User: The target is a bacterial DUF86 domain-containing protein, with this sequence: MREKVKDKGRLEHILQACNDLLASKDKYTFDAVKDDPIIFYGFVKLAEIIGEASYMLTKEFRAKHTEIPWEQMIGLRHVLVHGYYTIKPKQLWNIIEKDIPVLMPQIKQLLDSEKFTEE

The starting binder is an antibody Fv: VH: EVQLVQSGAEVKKPGESLKISCKGSGYNFTGSLIGWVRQMPGKGLEWMGIILVAYDIIRYSPSFQGQVTISADKSITTAYLQWSSLKASDTAMYYCARIRFDSNGDAFDLWGQGTLVTVSS VL: DIVMTQTPLSSPVTLGQPASISCRSSQSLVDDDGNTQLSWLQQRPGQPPRLLIYEVSNRDSGVPDRFSGSGAGTDFTLKISRVEAEDVGVYYCMQTQYADFTFGGGTKVEIK

Folding the sequences together gives this model.
Amino acid sequence: MREKVKDKGRLEHILQACNDLLASKDKYTFDAVKDDPIIFYGFVKLAEIIGEASYMLTKEFRAKHTEIPWEQMIGLRHVLVHGYYTIKPKQLWNIIEKDIPVLMPQIKQLLDSEKFTEE
Amino acid sequence: EVQLVQSGAEVKKPGESLKISCKGSGYNFTGSLIGWVRQMPGKGLEWMGIILVAYDIIRYSPSFQGQVTISADKSITTAYLQWSSLKASDTAMYYCARIRFDSNGDAFDLWGQGTLVTVSS
Amino acid sequence: DIVMTQTPLSSPVTLGQPASISCRSSQSLVDDDGNTQLSWLQQRPGQPPRLLIYEVSNRDSGVPDRFSGSGAGTDFTLKISRVEAEDVGVYYCMQTQYADFTFGGGTKVEIK
């Protein structure tokens, strides 16, 4: 359920998941992630969290910040939840390596600069 | 205007290759999921597969796995459906469609106009 | 694969009278958030499909209020309260709860 008062918390979940992904990427090699299904599914779950939190942001908030690829993260979660066996470990690794370092500071800037409704 | 515009009708012979297109405009096409749907003459709708355009992540329906290739070129906001060797049984109308994610729910809310493919000797 | 069964296959209707279309899924379409992933599409003669109803009962933008959807779990209904000439076509239910999306077989609405 999307609620405007929860947009800040959703962004905080995205930021935390981004931090966890980047910390884990620094901790493991691609070969370790590719060869260990537990580590791989951990990365998958973190990407799902980003997509779900993006999905649960209000339409108004997402429309206000079109510079952030909300639909890409939401679409990625949809694919992971309904058919994650179609994503290769290398595809996920590349997303984490290239997209998450860009996304994380964008989310941090929104949390620092936006005026949020609190209850 | 938010739309999906498909390539024009095709008349082909068995064994020929074909690539049809679906161009999105007026919205963030690259971040969307695009599905392909077949409608054989006088029949219902059949889901063929989907592509998450941004990451080239593709899922085929089991009935169509190995029968067609789904792809996209995000630089021109276009998705493709392709046959390497057409059969007479490929004669059908082919649609592309977008899934919308919004606060009111998810839906396949935008459909292309269709591409009629006729395969006959 | 989830089987979507529509009845009737054909619904000839006198202009201005109601029409009712049933759709049954082989499994529940309720997701983990309690949302039901069932849509209704309209296909007028010679035209592409058009979204009418999503999440069981929500009309898409521009859909007349004579169209209504109802149901829960596995049994769903699309109703047209007063059929107009422009409502002629084939109606499909569609599920998006499971990854291999499936359609009902379609119901043809025609004027008698």

Where is the site?

Reply: It is mostly helical, centred on target residues Glu71 to Val79, with a loop at Tyr84 to Ile87. Numbering is sequential along each chain; binder residues are marked VH or VL, and all others are the target's. The structures and binding effects here are a prediction model's estimates, presumably reasonable but never measured.

User: VH Leu52, in CDR-H2, lies against Gly75, Leu76 and Val79. What does VH Leu52→Phe do?

Reply: It is expected to enhance affinity, and becomes the baseline. The ring keeps those contacts and adds Gln72. Glycine has no side chain, so Gly75 probably leaves a flat patch of helix that a ring covers well.

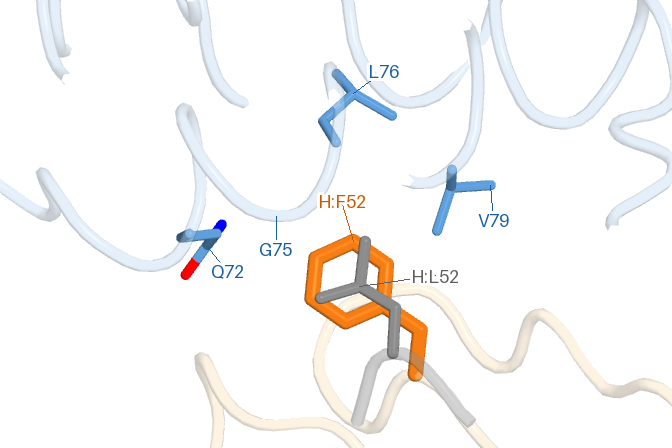
VH Leu52→Phe beside Gln72, Gly75, Leu76 and Val79, with the old side chain gray, the new one orange and target residues blue. In every panel, a dashed line is a polar contact in that particular model; a bond that most other predictions lack is treated as absent in the text.

User: What about VH Phe52→Arg, against those same four residues?

Reply: It is predicted to bind far worse. No reliable binding arrangement emerges, so there are no contacts to interpret, though burying a charge on this largely nonpolar patch is plausibly costly.

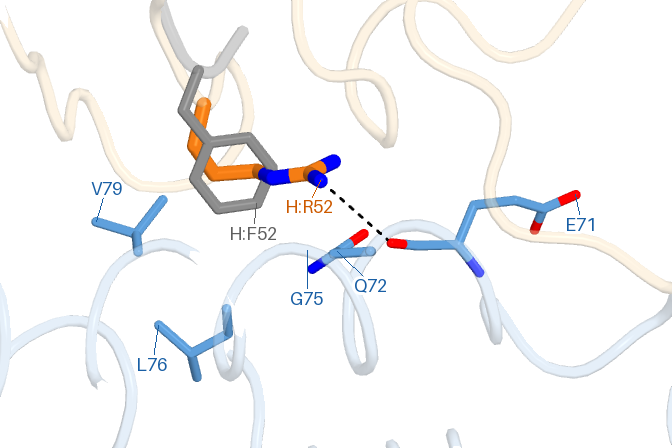
VH Phe52→Arg with target Glu71, Gln72, Gly75, Leu76 and Val79.

User: VH Leu33 touches Tyr85, and VH Asp106 hydrogen-bonds to His78 and Tyr84. How does VH Leu33→Trp/VH Asp106→Arg fare?

Reply: The pair is predicted to be beneficial, and both join the baseline. The tryptophan spans Gly75, His78, Val79 and Tyr85, while the arginine only grazes His78. Bridging helix and loop with a broad ring may outweigh the lost hydrogen bonds, but this step cannot separate the two mutations.

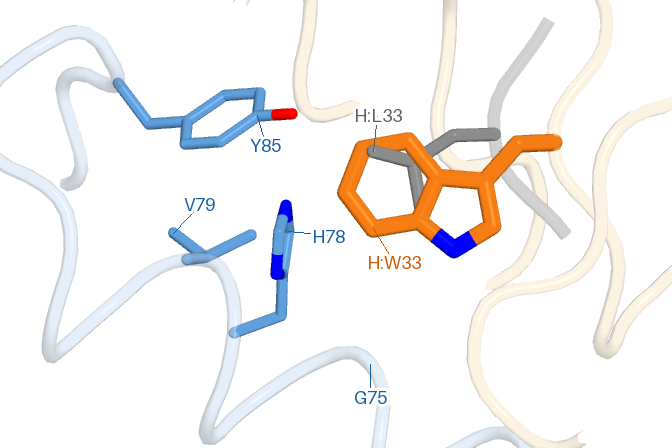
VH Leu33→Trp with target Gly75, His78, Val79 and Tyr85.

User: VH Phe52 now rests on Gln72 and Gly75, and VL Ala99, in CDR-L3, on Tyr84. What follows from VH Phe52→Tyr/VL Ala99→Ser?

Reply: This variant is expected to be a much weaker binder. The tyrosine adds Leu76 and a hydrogen bond to the Gln72 backbone, and the serine adds Tyr85. Stripping water from the new hydroxyls may cost more than these contacts repay, though either mutation could be responsible.

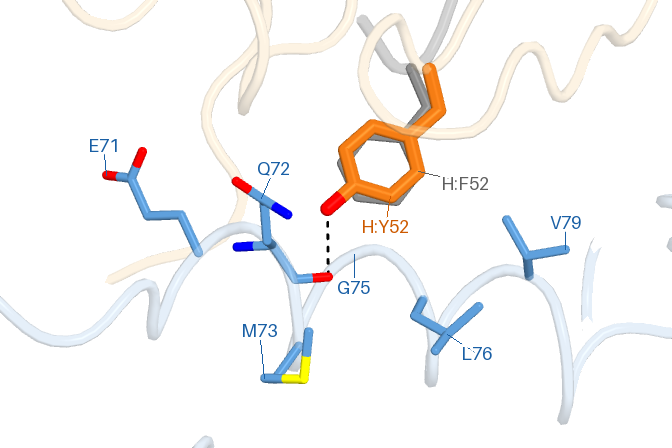
VH Phe52→Tyr with target Gln72, Gly75, Leu76 and neighbours.

User: VH Phe101, in CDR-H3, leans on His78, and VL Ala99 still meets Tyr84. And VH Phe101→Asn/VL Ala99→Met?

Reply: Together they are predicted to be strongly deleterious. The asparagine merely brushes Ile74, Gly75 and His78, and the methionine sits against His82. VH Trp33 loses Tyr85 and VH Arg59 loses Tyr84, suggesting that the pair disturbs the hold on the target loop.

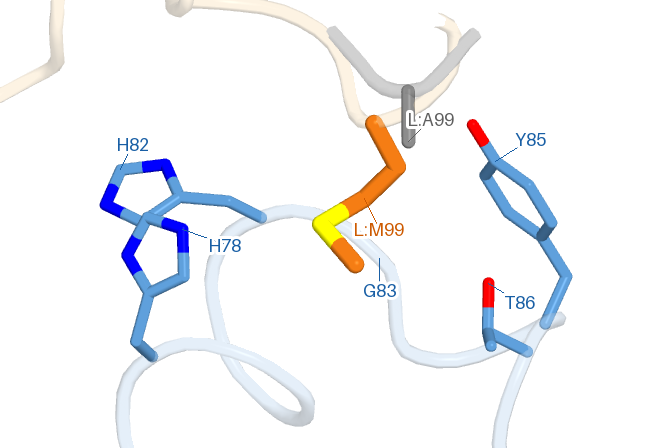
VL Ala99→Met near target His78, His82 and Tyr85, with the old binder laid onto the new pose.

User: VH Gly31, in CDR-H1, hardly reaches Glu71 and Gln72. What happens with VH Gly31→Met?

Reply: It is expected to reduce affinity sharply. Methionine packs against both, but VH Asp102 loses its Ile74 contact and its backbone hydrogen bond to Arg62. Bulk here may displace CDR-H3.

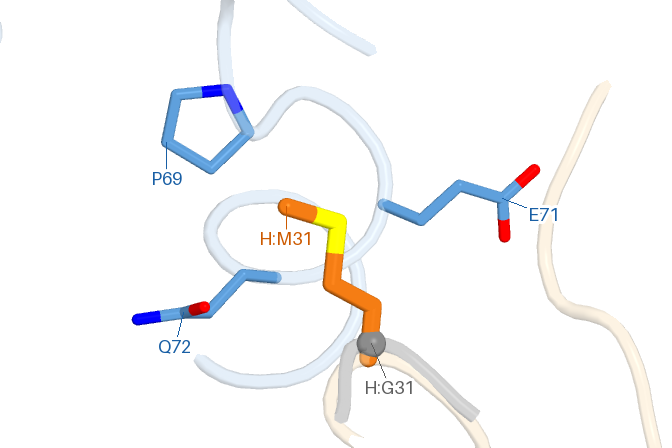
VH Gly31→Met with target Pro69, Glu71 and Gln72.

User: Take that glycine again, plus VL Asp33, which hydrogen-bonds to target Tyr55. What of VH Gly31→His/VL Asp33→Ile?

Reply: The variant is predicted to bind far worse. Histidine touches Pro69 and hydrogen-bonds to Gln72, while isoleucine trades the aspartate's bond for packing against target Tyr55 and Met56. VH Asp102 again loses Ile74, consistent with a need for glycine at VH 31, although the VL mutation may contribute.

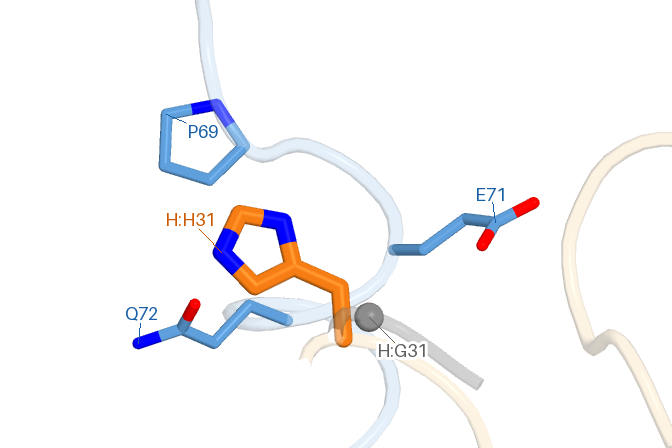
VH Gly31→His with target Pro69, Glu71 and Gln72.

User: VH Ala54, in CDR-H2, sits against Gln72. How about VH Ala54→His?

Reply: It is predicted to be highly deleterious. Histidine hydrogen-bonds to Gln72, but VH Tyr55 loses both its bond and its packing there. The larger side chain appears to compete with its neighbour.

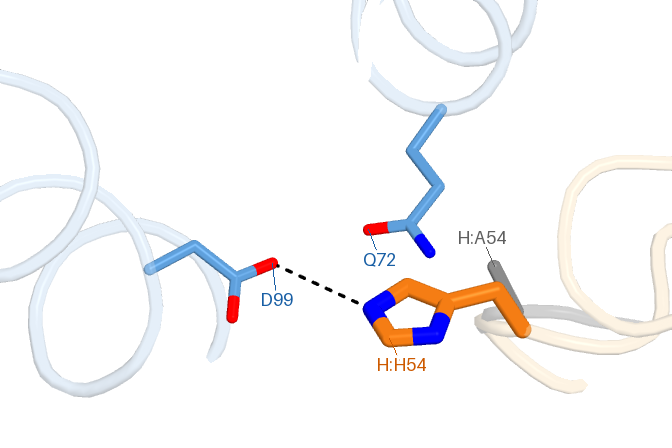
VH Ala54→His with target Gln72 and Asp99.

User: VH Tyr55 itself hydrogen-bonds to Gln72 and Asp99, and also contacts Leu76 and Ile95. What does VH Tyr55→Gln give?

Reply: It is expected to be a far weaker binder. Glutamine keeps Ile95 and makes a backbone hydrogen bond to Gln91, but loses the other partners. It probably lacks the reach and flat surface to serve polar and nonpolar neighbours together.

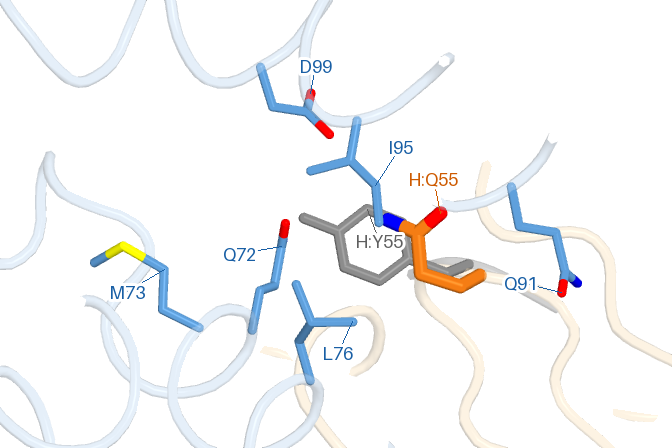
VH Tyr55→Gln with target Gln72, Leu76, Gln91, Ile95 and Asp99.

User: VH Asp102 has a backbone bond to Arg62 and touches Ile74 and the like-charged Glu71. What about VH Asp102→Ser?

Reply: That is expected to reduce affinity. Serine only skims target Tyr55. Removing the repulsion apparently does not make up for the lost bond and packing.

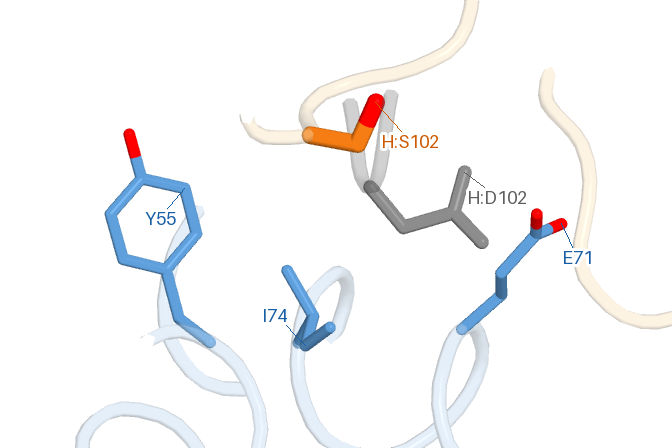
VH Asp102→Ser with target Tyr55, Glu71 and Ile74.

User: Returning to VH Phe101 and its His78 contact, how does VH Phe101→Leu compare?

Reply: It is predicted to bind worse. Leucine still meets His78, but VH Asp102 loses Arg62 and its packing with Glu71. The aromatic ring may help position CDR-H3.

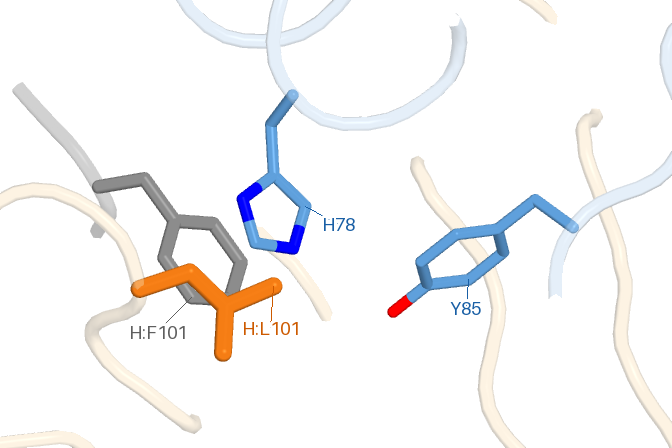
VH Phe101→Leu with target His78 and Tyr85.

User: VH Arg59, in CDR-H2, lies along Tyr84 and Tyr85 and hydrogen-bonds to the Tyr84 backbone. And VH Arg59→Leu?

Reply: This step is predicted to be deleterious. Leucine contacts both tyrosines, but its side chain cannot donate the hydrogen bond, which likely explains the difference.

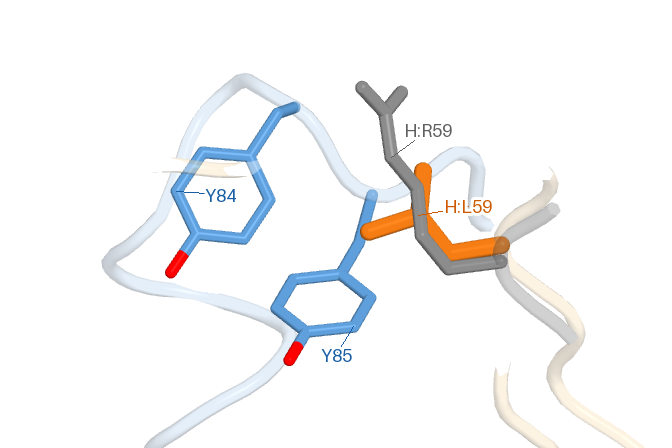
VH Arg59→Leu with target Tyr84 and Tyr85.

User: What does VH Tyr55→Glu do, where the ring meets Gln72, Leu76, Ile95 and Asp99?

Reply: It is expected to reduce affinity greatly. Like glutamine, glutamate retains only Ile95 and gains a backbone bond to Gln91. It also puts negative charge near Asp99, probably compounding the loss of the ring.

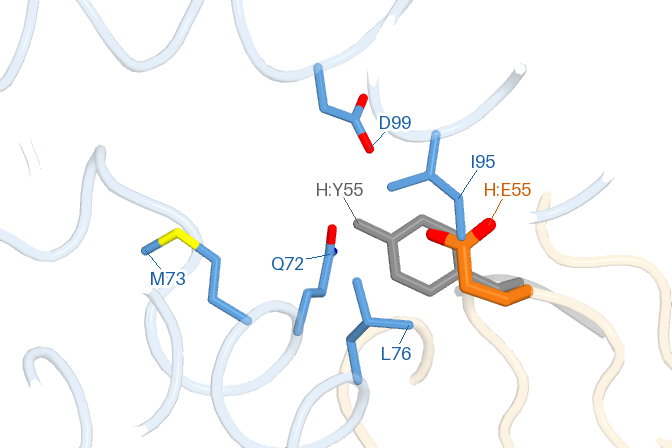
VH Tyr55→Glu with target Gln72, Leu76, Ile95 and Asp99.

User: And VH Phe101→Asp, replacing the ring beside His78?

Reply: It is predicted to bind much worse. Aspartate hydrogen-bonds to His78, yet VH Asp102 loses Arg62 and Glu71. A small charged group seems a poorer substitute for the ring than leucine.

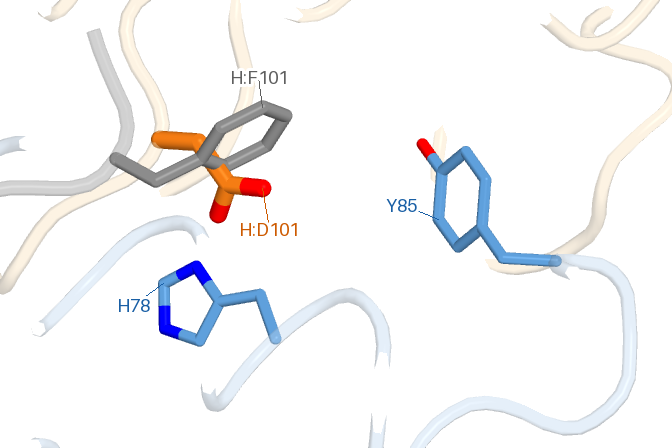
VH Phe101→Asp with target His78 and Tyr85.

User: VH Ser103, in CDR-H3, has no consistent target contact in the baseline. What comes of VH Ser103→Gly?

Reply: The variant is expected to be a stronger binder, and becomes the baseline. Glycine forms a backbone hydrogen bond to Lys59, VH Ile57 gains Ile87, and VH Asp102 stops pressing against Glu71. Extra backbone freedom may let the loop settle.

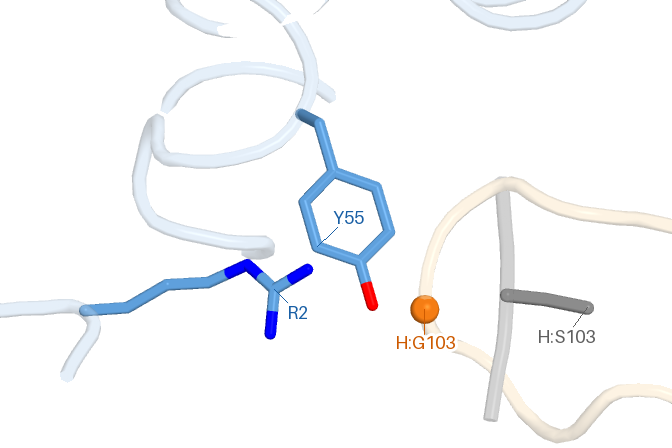
VH Ser103→Gly with target Arg2 and Tyr55.

User: Which design is best overall?

Reply: The one carrying VH Leu33→Trp/VH Leu52→Phe/VH Ser103→Gly/VH Asp106→Arg. It is predicted to bind far better than the start, with a confidently modelled interface.

Its sequence is: VH: EVQLVQSGAEVKKPGESLKISCKGSGYNFTGSWIGWVRQMPGKGLEWMGIIFVAYDIIRYSPSFQGQVTISADKSITTAYLQWSSLKASDTAMYYCARIRFDGNGRAFDLWGQGTLVTVSS VL: DIVMTQTPLSSPVTLGQPASISCRSSQSLVDDDGNTQLSWLQQRPGQPPRLLIYEVSNRDSGVPDRFSGSGAGTDFTLKISRVEAEDVGVYYCMQTQYADFTFGGGTKVEIK

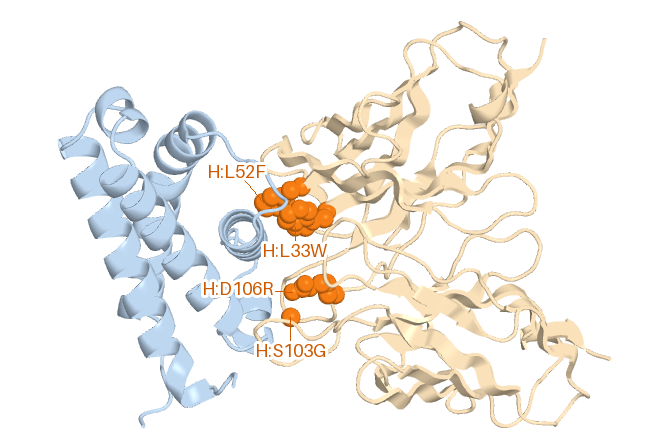
The final complex, target pale blue and binder pale orange, with side chains that differ from the start as orange spheres.

User: What does this target want from a binder?

Reply: The predictions favor aromatic side chains along the central helix: VH Phe52 over Gly75, VH Tyr55 linking Gln72 to Asp99, VH Phe101 against His78, and VH Trp33 reaching across to Tyr85, though that tryptophan is assessed only alongside VH Arg106. They also favor VH Arg59 bonding to the Tyr84 backbone, aspartate at VH 102, and small residues at VH 31, 54 and 103.

They argue against charge at VH 52, bulk at VH 31 or 54, and removing the rings at VH 55 or 101. Hydroxyls added together at VH 52 and VL 99 are also disfavored. A new hydrogen bond seems a poor trade when it costs a neighbouring residue its contacts.